# Substitutions in a helical minibinder against a zinc ribbon binding domain protein

The starting design was a 94-residue minibinder modelled against a zinc ribbon binding domain protein from unclassified Bastillevirinae. Its first two helices and their connecting loop lay across the target's strands, while its third helix reached a target loop.

Target: MDMEYYRTKMIECGYIAAEGSPIKCFHCNSKNMEKYNKYYDSAWGLVIFSVRCKDCQKDILTRFYGDWYVLREYKNNVSFTKV

Starting design: GRLRRKARKAVKKLRKIHRRFMRKLRRFLRRNPDVNDPEVWRRLMRMARRNNRRMKRVIYRKMARIMEEFDIEIPRDPREAFKLMKRMLRRAVQ

Helix 1 lined up along target Tyr65, the loop met target Phe80, and helix 2 covered target Tyr39 and Trp44. All structures and binding effects described here were computed, and none was measured. Each variant was made from, and compared with, the template, meaning the best design so far. Substituted positions always belong to the binder.

## 1. H18A

Binder His18, in helix 1, rested against target Trp44 and Tyr65. Owing to H18A, the modelled complex weakened greatly, and the substitution was dropped. No reliable binding pose emerged, suggesting that a methyl group could not replace the imidazole ring against these aromatic residues.

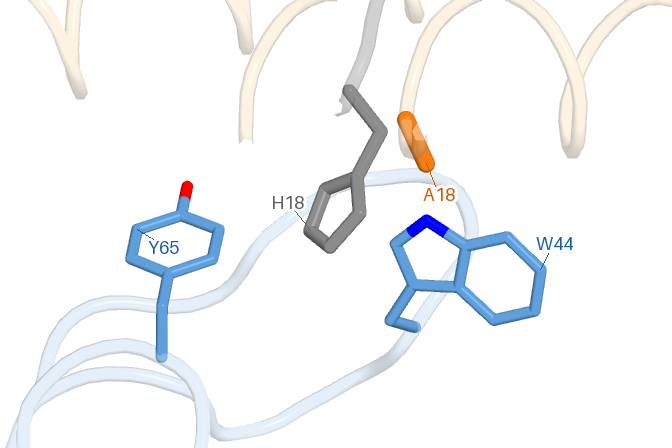
H18A beside target Trp44 and Tyr65, with the old side chain gray, the new one orange and target residues blue. These views use one predicted model apiece and draw its polar contacts as dashes; the description keeps to bonds found in a majority of the models.

## 2. G1N, V35I and N51H

Binder Gly1 had no stable contact, loop residue Val35 touched target Phe80, and Asn51 in helix 2 grazed target Asp41. What these substitutions did to predicted binding was strengthen it, and the variant became the template. Ile35 met target Thr62, Phe64 and Leu71, His51 brushed target Trp44 and Tyr65, and Asn1 remained unengaged. Isoleucine's extra nonpolar bulk may have helped, but this variant did not isolate it.

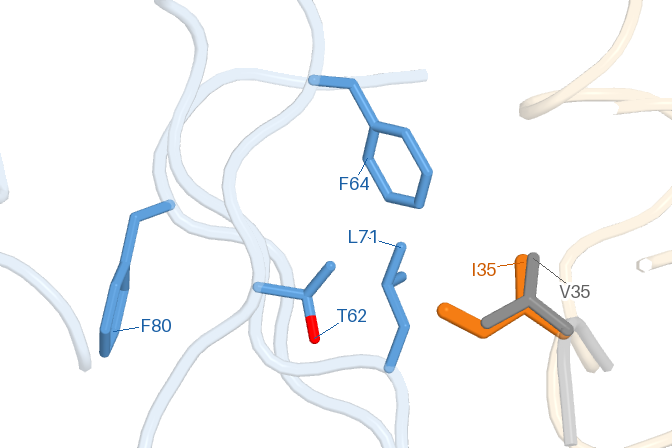
V35I among target Thr62, Phe64, Leu71 and Phe80.

## 3. I35K, A48V and H51N

Binder Ile35 lay against target Thr62, Phe64 and Leu71. In helix 2, Ala48 touched target Tyr39 and Tyr65, and His51 grazed target Trp44 and Tyr65. This variant was predicted to be a much weaker binder than the template and was discarded. It could not be placed confidently, perhaps because lysine brought a charge into a largely nonpolar patch.

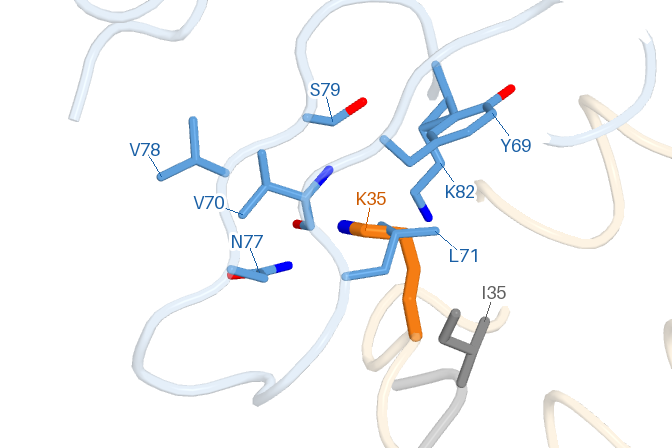
I35K overlaid on the template's pose, near target Tyr69, Leu71 and Val78.

## 4. R26Q, I35V and I59M

Binder Arg26, in helix 1, formed a salt bridge with target Asp67. Ile35 touched target Thr62, Phe64 and Leu71, and Ile59 in helix 2 just reached target Ala43. Through these substitutions, predicted affinity rose greatly, and all three were carried forward.

Gln26 hydrogen-bonded to target Tyr69, Val35 met target Phe80, and Met59 settled against target Trp44. The pose also shifted: binder Leu25 moved from target Tyr65 to Phe64, and binder Asn36 and Leu44 engaged target Asn37 and Ile48, respectively. The gain may reflect this overall reseating and could not be assigned to one substitution.

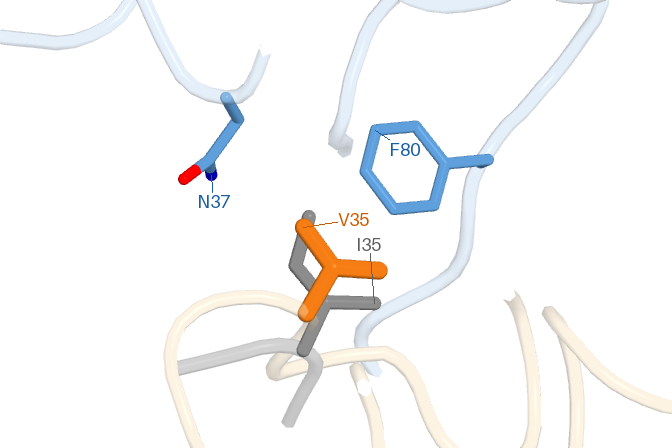
I35V near target Asn37 and Phe80, with the earlier binder overlaid on the variant's pose.

## 5. R30M, A48V and K56G

Binder Arg30, in helix 1, skimmed target Val78 and Ser79, while Ala48 and Lys56 in helix 2 touched target Tyr39 and Ala43, respectively. The substitutions were evaluated together, and the prediction was unfavorable, so the template stood. Met30 met target Ser79, Val48 added target Ile48, and Gly56 only grazed target Trp44. Binder Gln26 lost its bond to target Tyr69, and binder Leu44 left target Ile48. Valine may have crowded its neighbor, and glycine may have loosened the helix.

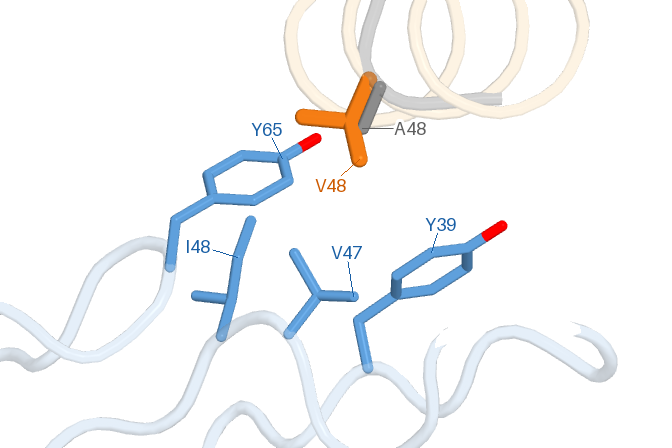
A48V beside target Tyr39, Val47, Ile48 and Tyr65.

## 6. M22A

Binder Met22, in helix 1, leaned on target Tyr65. By the model's reckoning, M22A gave a weaker binder than the template, and it was not kept. Ala22 made no lasting contact. New contacts from binder Ala48 and Asn52 apparently did not compensate for losing the long side chain.

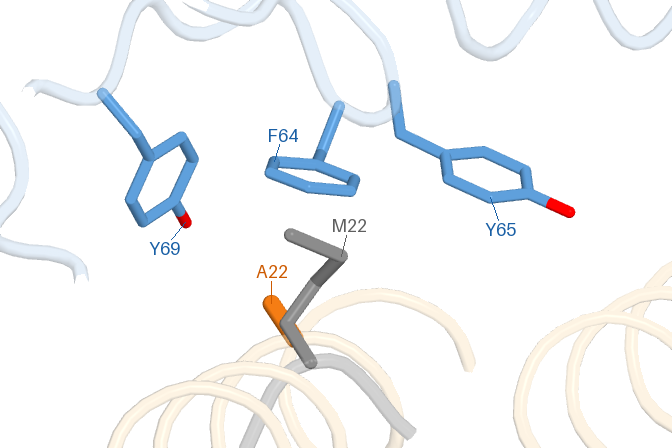
M22A near target Phe64, Tyr65 and Tyr69.

## 7. N52F, M59I and I66P

All three positions lay in helix 2. Binder Asn52 hydrogen-bonded to target Asp41, Tyr65 and, through its backbone, Trp44. Met59 touched that same tryptophan, and Ile66 had no consistent partner. Owing to these substitutions, the predicted complex weakened greatly, and the template was retained. No dependable pose was found. Phenylalanine cannot form asparagine's side-chain hydrogen bonds, and proline disrupts helices, so either could have contributed.

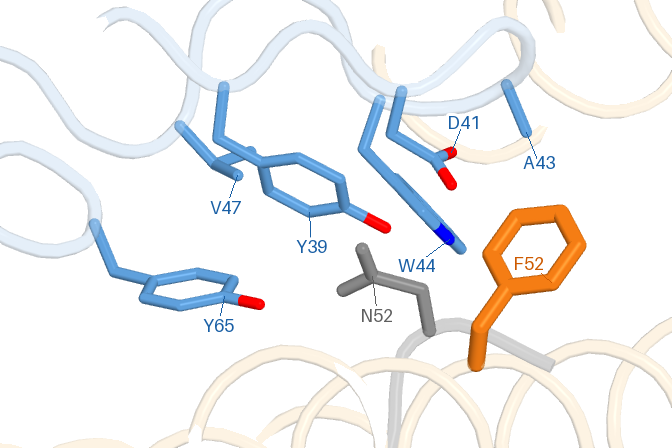
N52F overlaid on the template's pose, near target Asp41, Trp44 and Tyr65.

## 8. L25M, L29K and R49K

In helix 1, binder Leu25 and Leu29 shared target Phe64, and Leu29 also touched target Phe80. Arg49 in helix 2 grazed target Tyr39. What the substitutions did to computed binding was weaken it sharply, and they were dropped. The pose was uncertain, but placing a charged lysine beside two phenylalanines was a plausible cause.

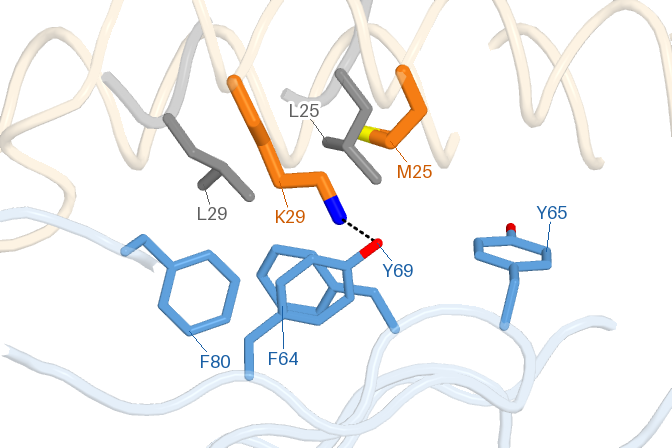
L29K and L25M with target Phe64, Tyr65, Tyr69 and Phe80.

## 9. V35I

Val35, in the binder's loop, rested on target Phe80. The V35I variant was predicted to be a stronger binder than the template and replaced it. Ile35 kept the same partner, so its extra carbon probably improved the existing fit. This also suggested that variant 4 had gained despite its return to valine.

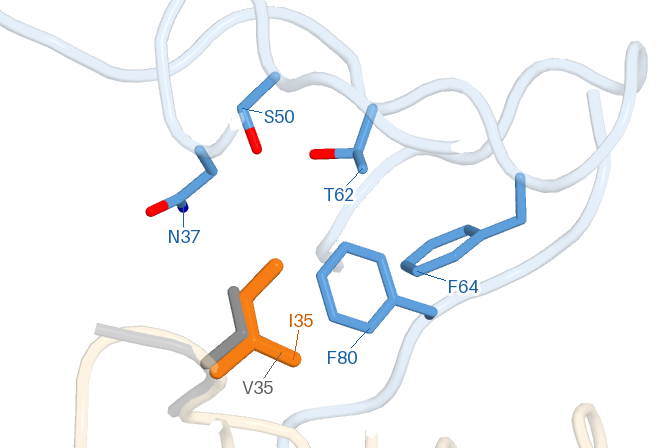
V35I with target Thr62, Phe64 and Phe80.

## 10. F21Y, P33S and N52F

Binder Phe21 in helix 1 touched target Tyr65, loop residue Pro33 touched target Val78, and Asn52 bonded to target Asp41, Trp44 and Tyr65. With the binder so modified, expected affinity fell steeply, and the template stayed. Tyr21 gained a hydrogen bond to target Tyr65, and Ser33 one to the backbone of target Val78. Phe52 lay against target Asp41, Trp44, Val47 and Tyr65 but lacked asparagine's side-chain bonds, possibly leaving polar groups covered and unsatisfied.

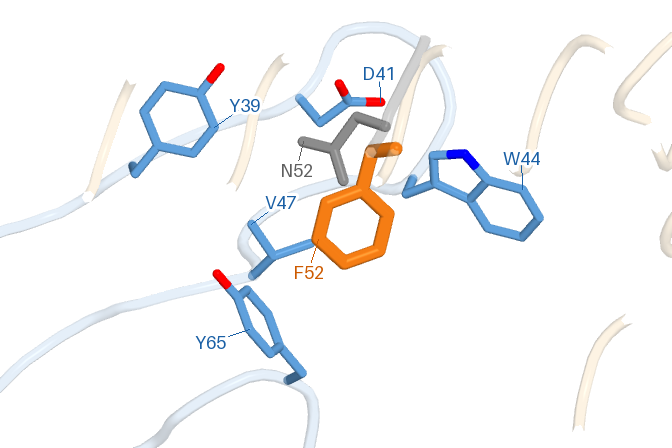
N52F among target Asp41, Trp44, Val47 and Tyr65.

## 11. F21N, A48K and M59I

Binder Phe21, Ala48 and Met59 contacted target Tyr65, Tyr39 and Trp44, respectively. The predicted effect of the substitutions was strongly unfavorable, and none was kept. Without a trustworthy pose the cause was unclear, although asparagine removed an aromatic ring and lysine may have been too large for alanine's space.

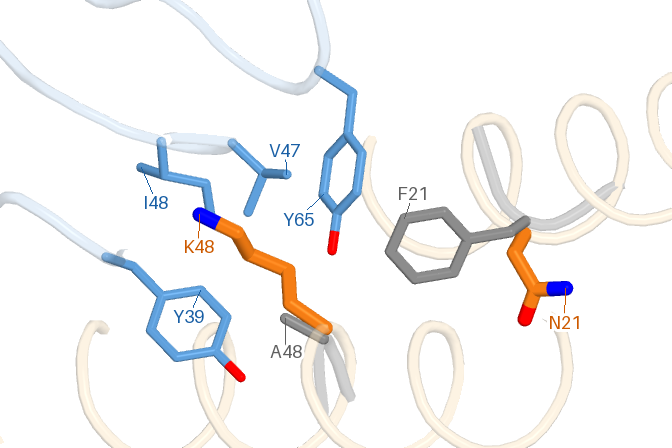
A48K and F21N overlaid on the template's pose, near target Tyr39, Ile48 and Tyr65.

## 12. M22Y

Binder Met22 lay against target Tyr65. By the model's reckoning, the M22Y variant bound about as well as the template, which remained in place. Tyr22 instead touched and hydrogen-bonded to target Asp67 and Tyr69, while binder Gln26 lost its packing against that tyrosine. Gains and losses across the interface seemed to cancel.

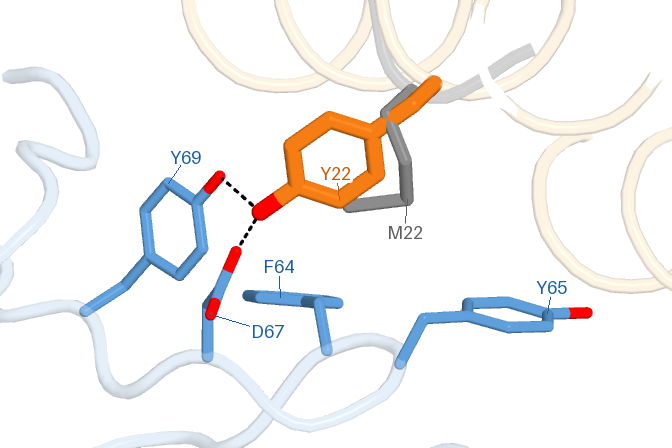
M22Y beside target Tyr65, Asp67 and Tyr69.

## 13. H18L, R30Y and N36W

Binder His18 touched target Tyr65, Arg30 skimmed target Val78 and Ser79, and loop residue Asn36 hydrogen-bonded to target Tyr36 and Asn37. Owing to these substitutions, the modelled complex became far weaker, and they were discarded. Leu18 still met target Tyr65, and Tyr30 had no stable partner. Trp36 bonded to target Tyr36 and Asp59 and reached Leu71 and Phe80. Its broader contacts did not explain the decline, which may reflect losing the imidazole or the bond to target Asn37.

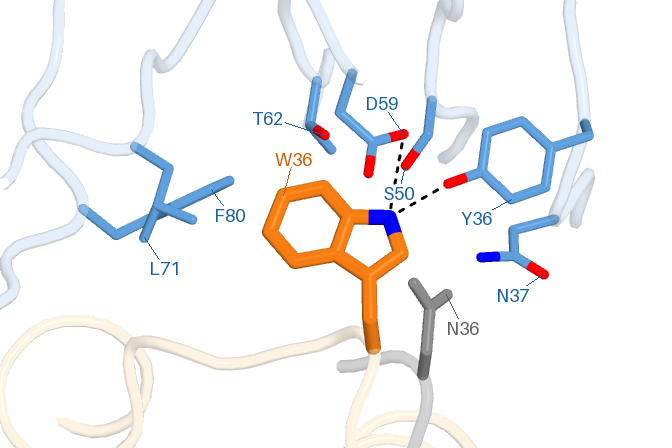
N36W among target Tyr36, Asn37, Asp59, Leu71 and Phe80.

## 14. H18V, M22G and N36W

Binder His18 and Met22 both touched target Tyr65, and Asn36 bonded to target Tyr36 and Asn37. What this combination did to predicted binding was weaken it severely, so the template stood. No pose was credible. Valine and glycine may have uncovered target Tyr65 and destabilized helix 1, though tryptophan's share could not be separated.

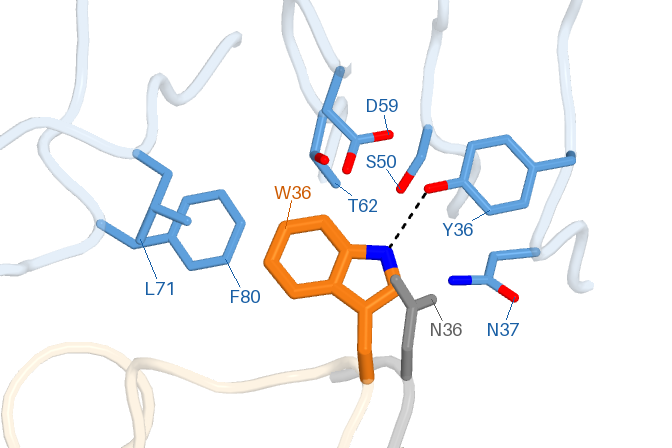
N36W near target Tyr36, Asn37 and Asp59.

## 15. R30L, N52L and F82R

Binder Arg30 grazed target Val78 and Ser79, and Asn52 bonded to target Asp41, Trp44 and Tyr65. Phe82, in helix 3, covered target Ala43 and Trp44. This variant was computed to be a far weaker binder than the template and was set aside. Its placement was unresolved. Losing the amide at position 52 and adding charge at position 82 were both plausible causes.

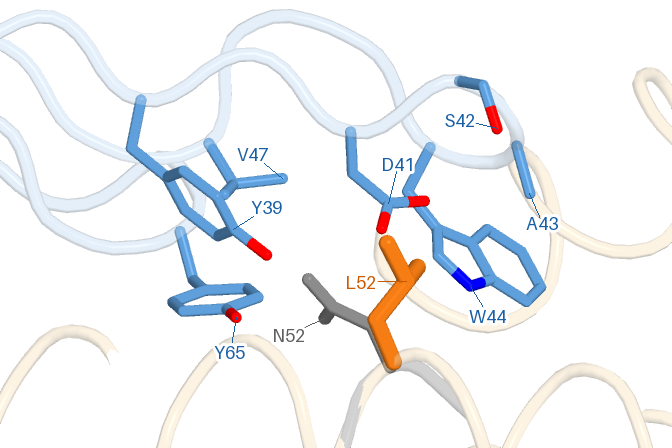
N52L overlaid on the template's pose, near target Asp41, Trp44 and Tyr65.

## 16. H18Y, I35V and K56R

Binder His18, Ile35 and Lys56 touched target Tyr65, Phe80 and Ala43, respectively. Through these substitutions, predicted affinity fell greatly, and the template was kept. Tyr18 bonded to the backbone of target Tyr65, Val35 stayed on target Phe80, and Arg56 formed a salt bridge with target Asp41. However, binder Phe82 lost target Ala43 and Trp44, and binder Asn36 lost its bond to target Tyr36. Those losses and the smaller valine may have outweighed the new bonds.

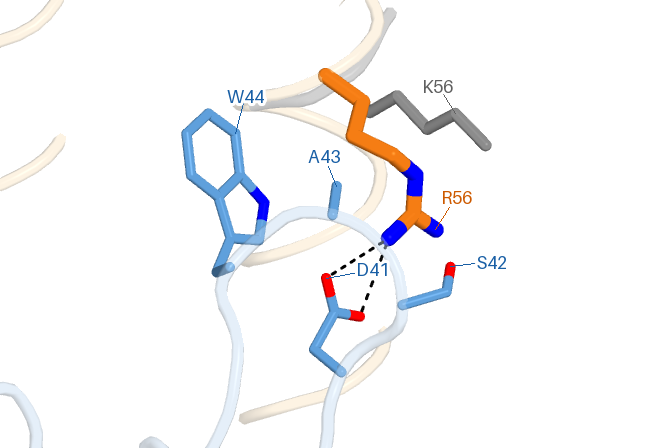
K56R beside target Asp41, Ser42, Ala43 and Trp44.

## The final design and what the predictions favor

Variant 9 was the best design overall, differing from the start by G1N, R26Q, V35I, N51H and I59M. It was predicted to bind far more strongly than the starting design, with a confidently modelled interface.

Final design: NRLRRKARKAVKKLRKIHRRFMRKLQRFLRRNPDINDPEVWRRLMRMARRHNRRMKRVMYRKMARIMEEFDIEIPRDPREAFKLMKRMLRRAVQ

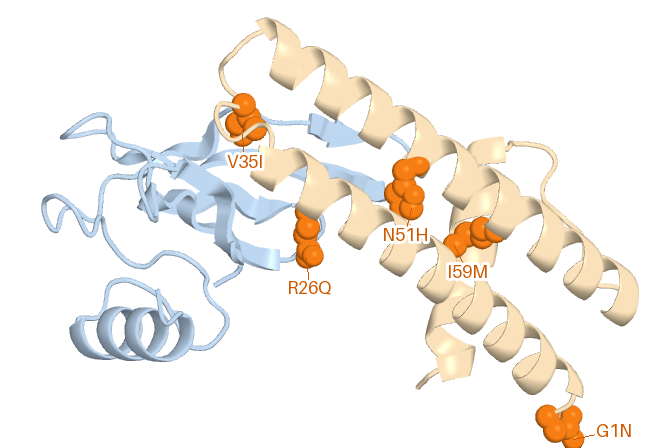
The final complex, with the target pale blue, the binder pale orange and side chains that differ from the start as orange spheres.

The predictions favored a binder that covered the target's aromatic residues. Binder His18, Phe21, Met22 and His51 surrounded target Tyr65. Binder Leu25, Leu29 and Ile35 covered target Phe64 and Phe80, while binder Met55, Met59 and Phe82 met target Trp44. Single substitutions gave the clearest preferences: histidine over alanine at 18, a large side chain such as methionine or tyrosine at 22, and isoleucine over valine at 35.

Combined substitutions pointed more tentatively to hydrogen-bonding amides at binder positions 26, 36 and especially 52, and to a small alanine at 48. They argued against charges at the nonpolar positions 29, 35, 48 and 82, and against glycine or proline within helices. New hydrogen bonds or salt bridges did not reliably improve predicted binding when existing contacts were lost in exchange.